# A nanobody against an SCP2 domain-containing protein

A tryptophan ends the chain of this target, an SCP2 domain-containing protein from a Gammaproteobacteria bacterium. Its large indole ring lay at the edge of the nanobody's binding site, which also took in the preceding helix and a nearby loop.

Target sequence: MDGKQVNKMADQRQAGTSYQLAQEIFVQGLAGDPANREFMGRHNRTIQFEIEGEPPFIVEVRDGRVAMREGVLADPDLGVKANPDVFRQVFRGLMSPGEAWMDDKWWVGGAFSDYVGTSWMMRLIKAGIRSRMQQIW

Starting nanobody: QVQLQESGGGLVEAGGSLRLSCLGSGLFERLFMLGWFRQAPGKEREFVASILPVVDITNYADSVKGRFTISRDNAKNTVYLQMSSLKPEDTAVYYCAGKEYGDEKVWGQGTQVTVSS

Folding the sequences together gives this model.
């Protein structure tokens, strides 16, 4: 068993893995709240997430819907690279995604990572957090 | 342990304004979400407004949108509810609440707001 597989098998925490947290925010929160549909529909984009020490995953926002899967795209529209702690803090509403970006705590890039595209992605994340936290209040 | 204490309630005429304050003691910054609920006599406690204070994300009940504003002052460990265009239907005991991730809500003791005709 190599070190990566041993680390995955030794991970005792169920809640808080980055994929599961992203699924909670994007699928249950963002896409599960009709109030977000118009804003989600403004752009069709793929977002590649690469979280240190965890399997990479993809979030696709298309026609106001969200789909997620593990894997790597060759040509994602946007990309996010972070360590798990930064990702958790952002996706749990403990750290602003814009502050994380401005302070170089996580990397945001890709063909559509100009100010408009990056701002749209960060508003999606915040909208998902808003809807999900209201659901579990 | 975090404790919450409301203040600023009172009697106010319809159409008037009032600002409620909620002072946190202890490690206030551990509360990832703060909010206001209210309970009128004979009714269940109902949601009014919430804020995620680190990221300034707010939510409001439909009945108070455009009239109430939730805000925070990090330096004072305080969350506010600015109420305007008050109606007799807003009469209730107002409770501050806070939530740590994964934990049950922490409640204040409540402050009475009475809106007269």
């Amino acid at each position: 068993m190599d070190g990566k597989q041993v680390n995955k098998m030794a991970d005792q925490r169920q809640a808080g893995t980055s994929y599961q947290l992203a699924q909670e925010i994007f699928v249950q929160g963002l896409a599960g709240d009709p109030a977000n549909r118009e804003f989600m529909g403004r752009h069709n984009r793929t977002i590649q997430f690469e979280i240190e020490g965890e399997p990479p995953f993809i979030v696709e926002v298309r026609d106001g819907r969200v789909a997620m899967r593990e894997g790597v795209l060759a040509d994602p529209d946007l990309g996010v690279k972070a360590n798990p702690d930064v990702f958790r803090q952002v996706f749990r509403g403990l750290m602003s995604p814009g502050e994380a970006w401005m302070d170089d705590k996580w990397w945001v890039g890709g063909a559509f990572s100009d100010y408009v595209g990056t701002s749209w992605m960060m508003r999606l994340i915040k909208a998902g957090i808003r809807s999900r936290m209201q659901q579990i209040w | 342990q975090v404790q919450l204490q409301e203040s600023g309630g009172g009697l106010v005429e319809a159409g008037g304004s009032l600002r409620l304050s909620c002072l946190g003691s202890g490690l206030f910054e551990r509360l990832f979400m703060l909010g206001w609920f209210r309970q009128a006599p004979g009714k269940e406690r109902e949601f009014v407004a919430s804020i995620l204070p680190v990221v300034d994300i707010t939510n409001y009940a439909d009945s108070v949108k455009g009239r109430f504003t939730i805000s925070r002052d990090n330096a004072k460990n305080t969350v506010y509810l600015q109420m305007s265009s008050l109606k007799p239907e807003d009469t209730a005991v107002y409770y501050c609440a806070g939530k740590e991730y994964g934990d049950e809500k922490v409640w204040g003791q409540g402050t009475q707001v009475t809106v007269s005709s």

All structures and outcomes described here were computed, and none was measured in a laboratory. Residues are numbered sequentially along each chain, without an antibody numbering scheme.

In the starting model, the target's Trp137 was surrounded by the nanobody's Met33, Phe37, Phe47, Ser50, Lys99 and Lys105. CDR2 lay across the target's helix from Lys126 to Gln134 and its loop from Gly93 to Ser96. Each round made one change to the baseline, the best design up to that point.

## Round 1: Lys99 to Leu

The nanobody's Lys99, in CDR3, rested against the target's Trp137. Replacing it with leucine was predicted to impair binding. No reliable pose emerged, but the result suggested that a shorter, uncharged side chain could not stand in for lysine beside the indole.

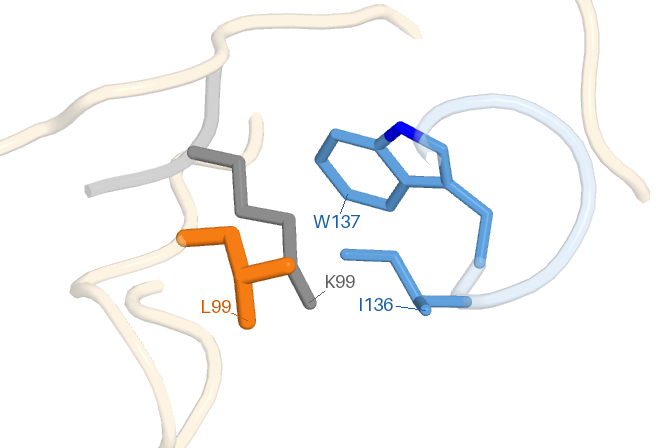
Lys99 to Leu near the target's Ile136 and Trp137, with the old side chain in gray, the new one in orange and target residues in blue. Dashes in these pictures mark polar contacts in a single prediction; some don't hold up in repeat predictions, and the text doesn't count them.

## Round 2: Met33 to Ala

Met33 in CDR1 touched both Met133 and Trp137 of the target. With alanine in its place, predicted affinity decreased, and the nanobody's position became uncertain. A methyl group was probably too small to fill the nonpolar space between those residues.

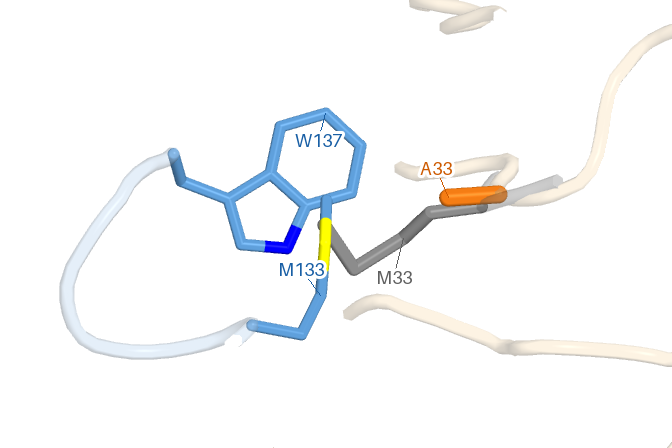
Met33 to Ala beside the target's Met133 and Trp137.

## Round 3: Lys105 to Tyr

Lys105 in CDR3 also flanked the target's Trp137. Tyrosine here was predicted to destabilize the complex greatly, and no dependable arrangement was found. A rigid ring may have fitted poorly where a flexible, charged chain had lain along the indole.

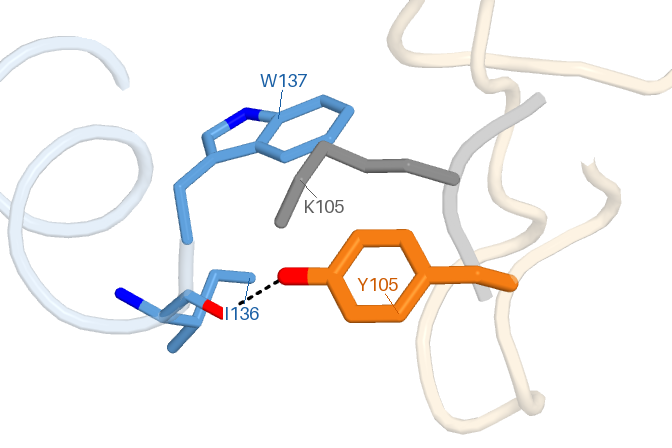
Lys105 to Tyr near the target's Ile136 and Trp137.

## Round 4: Asn59 to Tyr

Asn59 in CDR2 lay against the target's Arg130 and Gln134 and hydrogen-bonded to the latter. Predicted binding was sharply reduced by tyrosine. The resulting pose was too uncertain to interpret, though the ring plausibly crowded the helix while failing to replace the amide's hydrogen bonding.

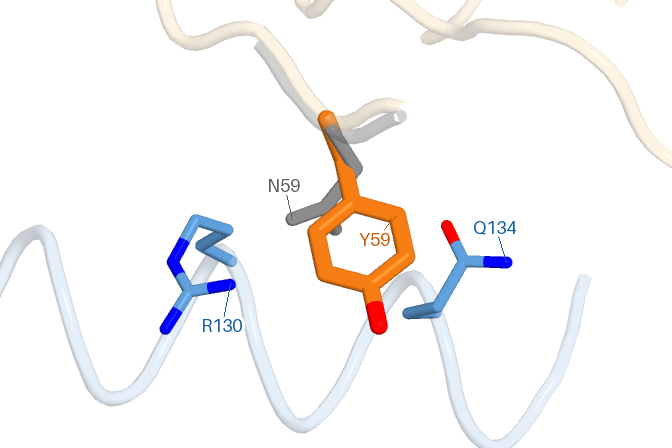
Asn59 to Tyr beside the target's Arg130 and Gln134.

## Round 5: Leu34 to Met

Leu34 in CDR1 only grazed the target's Trp137. Methionine left predicted binding essentially unchanged, and the starting design remained the baseline. The new side chain was just as peripheral, so exchanging similar nonpolar residues probably mattered little to the interface.

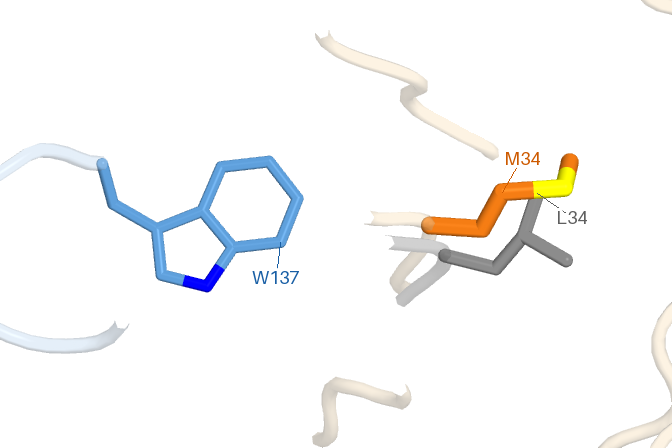
Leu34 to Met near the target's Trp137.

## Round 6: Leu52 to Tyr

Leu52 in CDR2 made a nonpolar contact with the target's Met133. The change to tyrosine was predicted to impair binding severely. The nanobody could no longer be placed with confidence, perhaps because the longer, polar-tipped ring did not fit between the target's helix and loop.

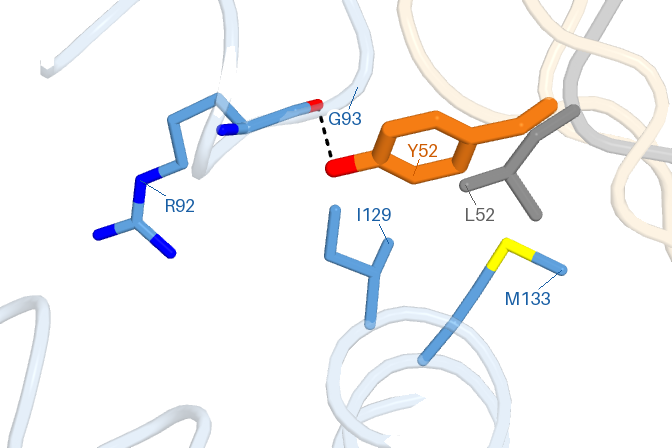
Leu52 to Tyr among the target's Arg92, Gly93, Ile129 and Met133.

## Round 7: Val54 to Lys

Val54 in CDR2 touched the target's Leu94. Lysine was predicted to improve binding, and this design became the baseline. Lys54 kept the Leu94 contact, while the neighboring Val55 gained one with the target's Met95. A longer side chain without valine's branching near the backbone may have let CDR2 settle closer to the target's loop.

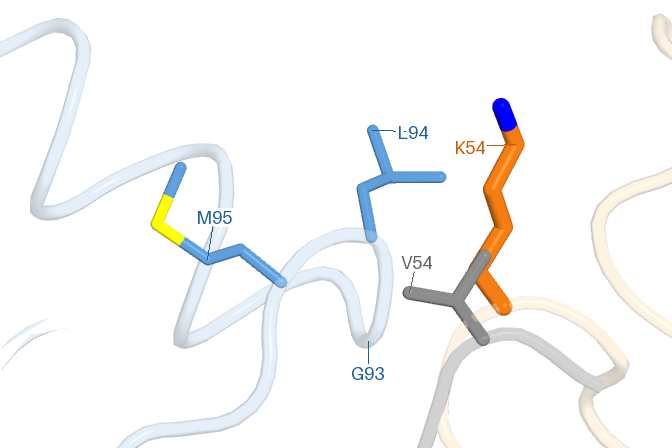
Val54 to Lys beside the target's Gly93, Leu94 and Met95.

## Round 8: Tyr101 to Lys

Tyr101 in CDR3 leaned against the target's Arg92. Predicted affinity decreased when it became lysine. Lys101 made no lasting contact with the target. An aromatic ring can lie favorably against arginine, whereas another positive charge would likely be repelled.

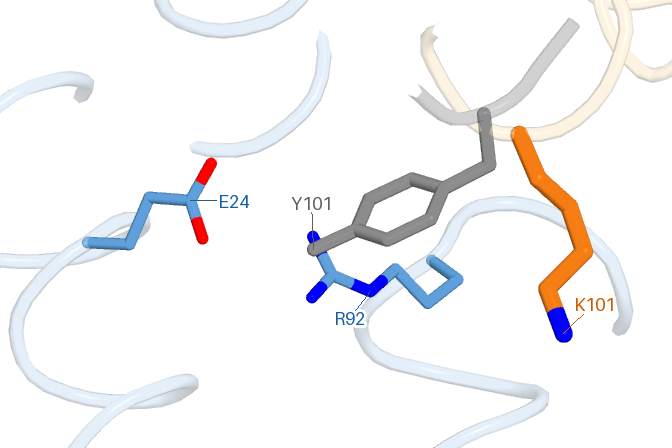
Tyr101 to Lys, with the target's Glu24 and Arg92.

## Round 9: Lys99 to Leu

In the baseline carrying Lys54, the nanobody's Lys99 hydrogen-bonded to the backbone of the target's Ile136. Leucine, tried again in this setting, was predicted to destabilize the complex markedly. Leu99 had no persistent target contact. Its side chain cannot donate a hydrogen bond, which probably contributed to the loss.

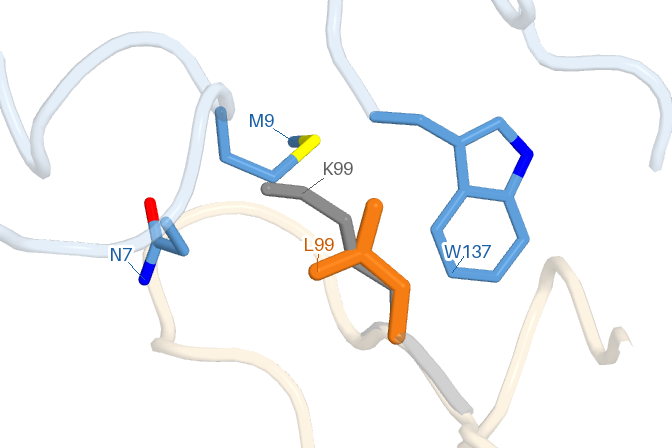
Lys99 to Leu, with the old binder superimposed on the new pose and the target's Asn7, Met9 and Trp137 drawn.

## Round 10: Ser50 to Arg

The small Ser50 of CDR2 sat against the target's Trp137. With arginine, predicted binding was greatly reduced, and no trustworthy pose was obtained. The long, charged side chain probably competed for the space that the indole occupied.

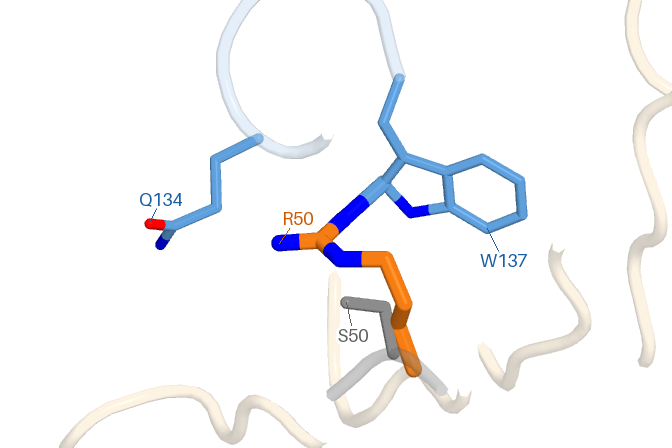
Ser50 to Arg near the target's Gln134 and Trp137.

## Round 11: Pro53 to Arg

Pro53 in CDR2 had no consistent contact with the target. Arginine was predicted to stabilize the complex, so it joined Lys54 in the baseline. Arg53 made no consistent contact either, but the nanobody's Val55 now also reached the target's Leu94. The benefit was probably indirect: removing proline's backbone constraint may have let CDR2 adjust, although the contacts did not establish this.

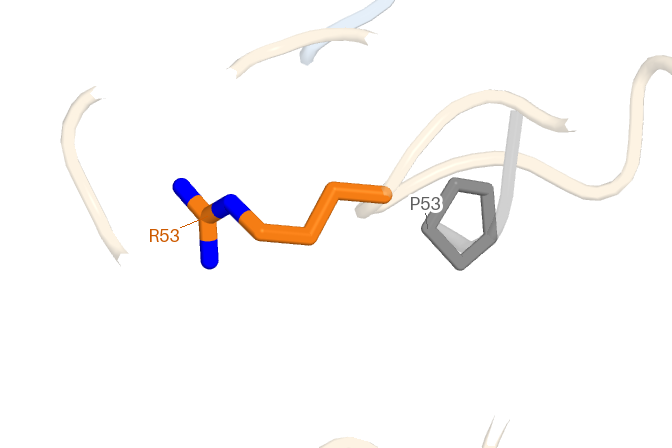
Pro53 to Arg, with no target residue near enough to be drawn.

## Round 12: Asn59 to His

The nanobody's Asn59 now hydrogen-bonded to the target's Gln134 and to Arg130, including its backbone, while resting against both. Histidine caused a large decrease in predicted affinity. His59 only touched Gln134, without the hydrogen bonds, and the nanobody's Lys99 lost its bond to the target's Ile136 backbone. Although polar, the ring apparently could not reproduce the amide's geometry.

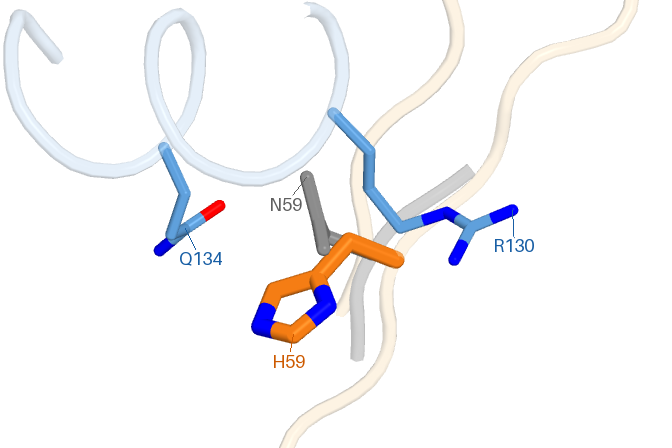
Asn59 to His beside the target's Arg130 and Gln134.

## Round 13: Asn59 to Met

Methionine next replaced the same Asn59, removing the amide bonded to the target's Arg130 and Gln134. The change was predicted to impair binding. Met59 touched both residues and Met133, and the nanobody's Ser50 gained a hydrogen bond to the target's Trp137. These additions seemingly did not make up for the hydrogen bonds lost at position 59.

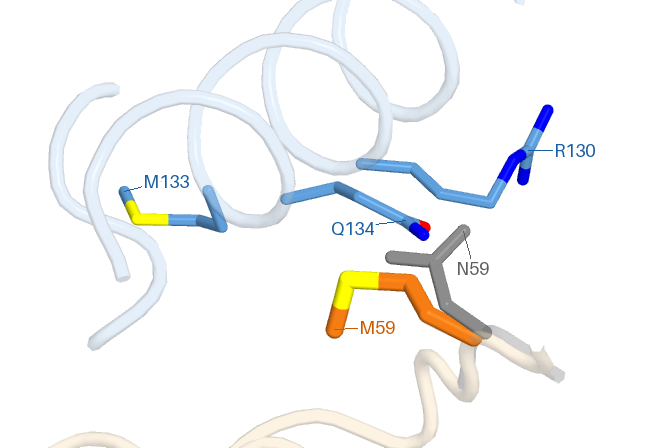
Asn59 to Met among the target's Arg130, Met133 and Gln134.

## Round 14: Asn59 to Thr

Threonine offered a small hydroxyl-bearing side chain where Asn59 met the target's Arg130 and Gln134. Predicted binding was reduced. Thr59 touched only Gln134 and formed no hydrogen bond with the target. Together, the variants here suggested a need for asparagine's particular reach and its paired donor and acceptor.

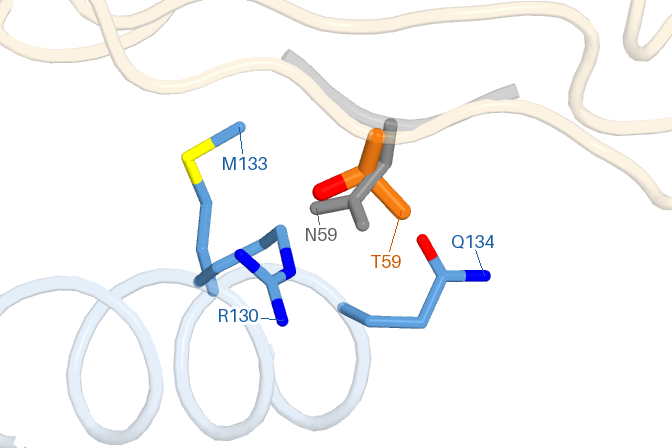
Asn59 to Thr near the target's Arg130, Met133 and Gln134.

## Round 15: Ala97 to Lys

Ala97, at the base of CDR3, touched the target's Trp137 in the baseline. Lysine was predicted to destabilize the complex substantially. The nanobody adopted a different pose, in which Lys97 lay against the target's Met102, hydrogen-bonded to its backbone and formed a salt bridge with the target's Asp104. Lysine probably did not fit beside the indole, and the new polar contacts did not compensate.

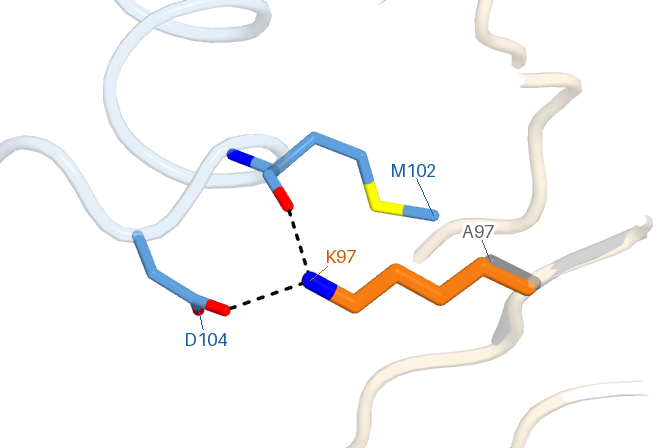
Ala97 to Lys, with the old binder superimposed on the new pose and the target's Met102 and Asp104 drawn.

## Round 16: Ala97 to Pro

Proline was then tried in place of Ala97, next to the target's Trp137. Predicted affinity decreased steeply. Pro97 still touched the indole, but the nanobody's Lys99 no longer bonded to the target's Ile136 backbone. Proline's constrained ring and missing backbone NH may have distorted the start of CDR3.

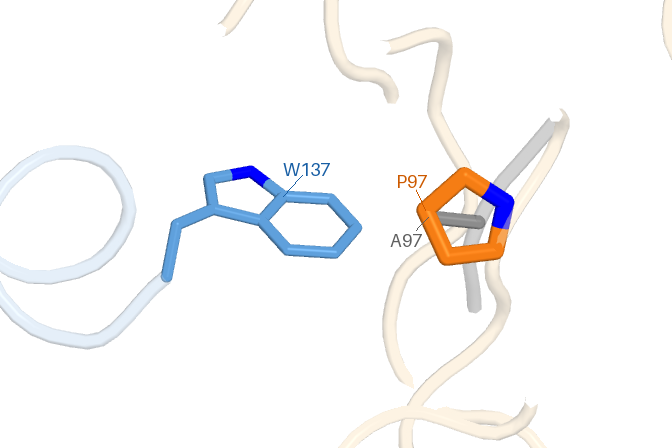
Ala97 to Pro beside the target's Trp137.

## Round 17: Lys99 to Tyr

The nanobody's Lys99 both lay along the target's Trp137 and bonded to the Ile136 backbone. Tyrosine was predicted to impair binding strongly. Tyr99 touched both residues but lacked the hydrogen bond. Elsewhere, the nanobody's Tyr101 gained a hydrogen bond to the target's Glu24, while Val55 lost contact with the target's Leu94. As with leucine, the likely shortcoming was the absence of a flexible chain tipped with an amino group.

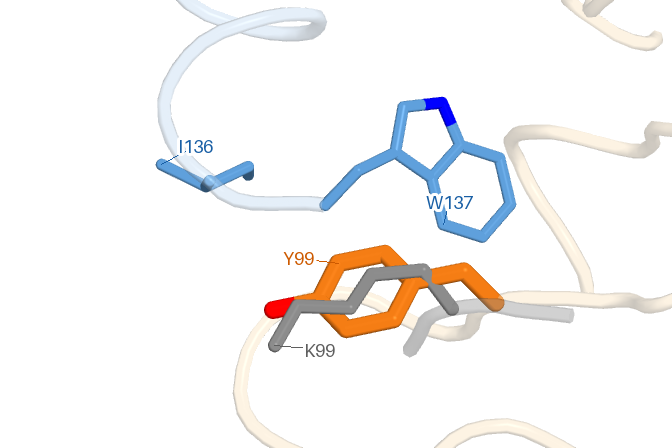
Lys99 to Tyr beside the target's Ile136 and Trp137.

## Round 18: Lys54 to Leu

The nanobody's Lys54 rested against the target's Leu94. With leucine, predicted binding was about the same, and the baseline kept lysine. Leu54 preserved the contact, suggesting that the earlier gain over valine owed more to side-chain length or shape than to charge.

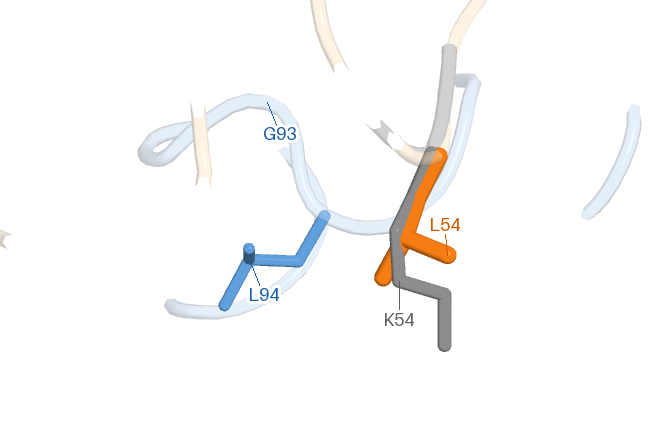
Lys54 to Leu beside the target's Gly93 and Leu94.

## The final design

The best design carried Val54 to Lys and Pro53 to Arg. Its predicted binding was much improved over the start, and its interface was modelled with confidence.

Final nanobody: QVQLQESGGGLVEAGGSLRLSCLGSGLFERLFMLGWFRQAPGKEREFVASILRKVDITNYADSVKGRFTISRDNAKNTVYLQMSSLKPEDTAVYYCAGKEYGDEKVWGQGTQVTVSS

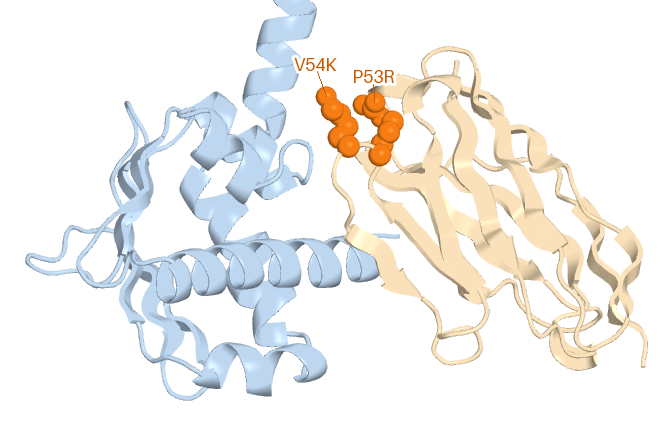
The final complex, with the target in pale blue, the binder in pale orange and the side chains that differ from the start as orange spheres.

## What this target wants from a binder

The predictions favored a close-fitting pocket for the target's Trp137. On the nanobody, this meant small residues at 50 and 97, methionine at 33, and flexible lysines at 99 and 105, with Lys99 also bonding to the target's Ile136 backbone. The framework's Phe37 and Phe47 completed the pocket but were not varied.

Along the target's helix, the predictions favored the binder's Asn59 for hydrogen bonding to Arg130 and Gln134, and its Leu52 against Met133. The binder's aromatic Tyr101 suited the target's Arg92. The gains came in CDR2 near the target's Leu94, where arginine was preferred to proline at 53, and lysine or leucine served about equally at 54.

The predictions argued against long charged residues at 50 or 97, proline at 97, trimming Met33, lysine at 101, and tyrosine at 52, 59, 99 or 105. They also disfavored giving up the hydrogen bonds of Asn59 or Lys99, even when the replacement added contacts elsewhere.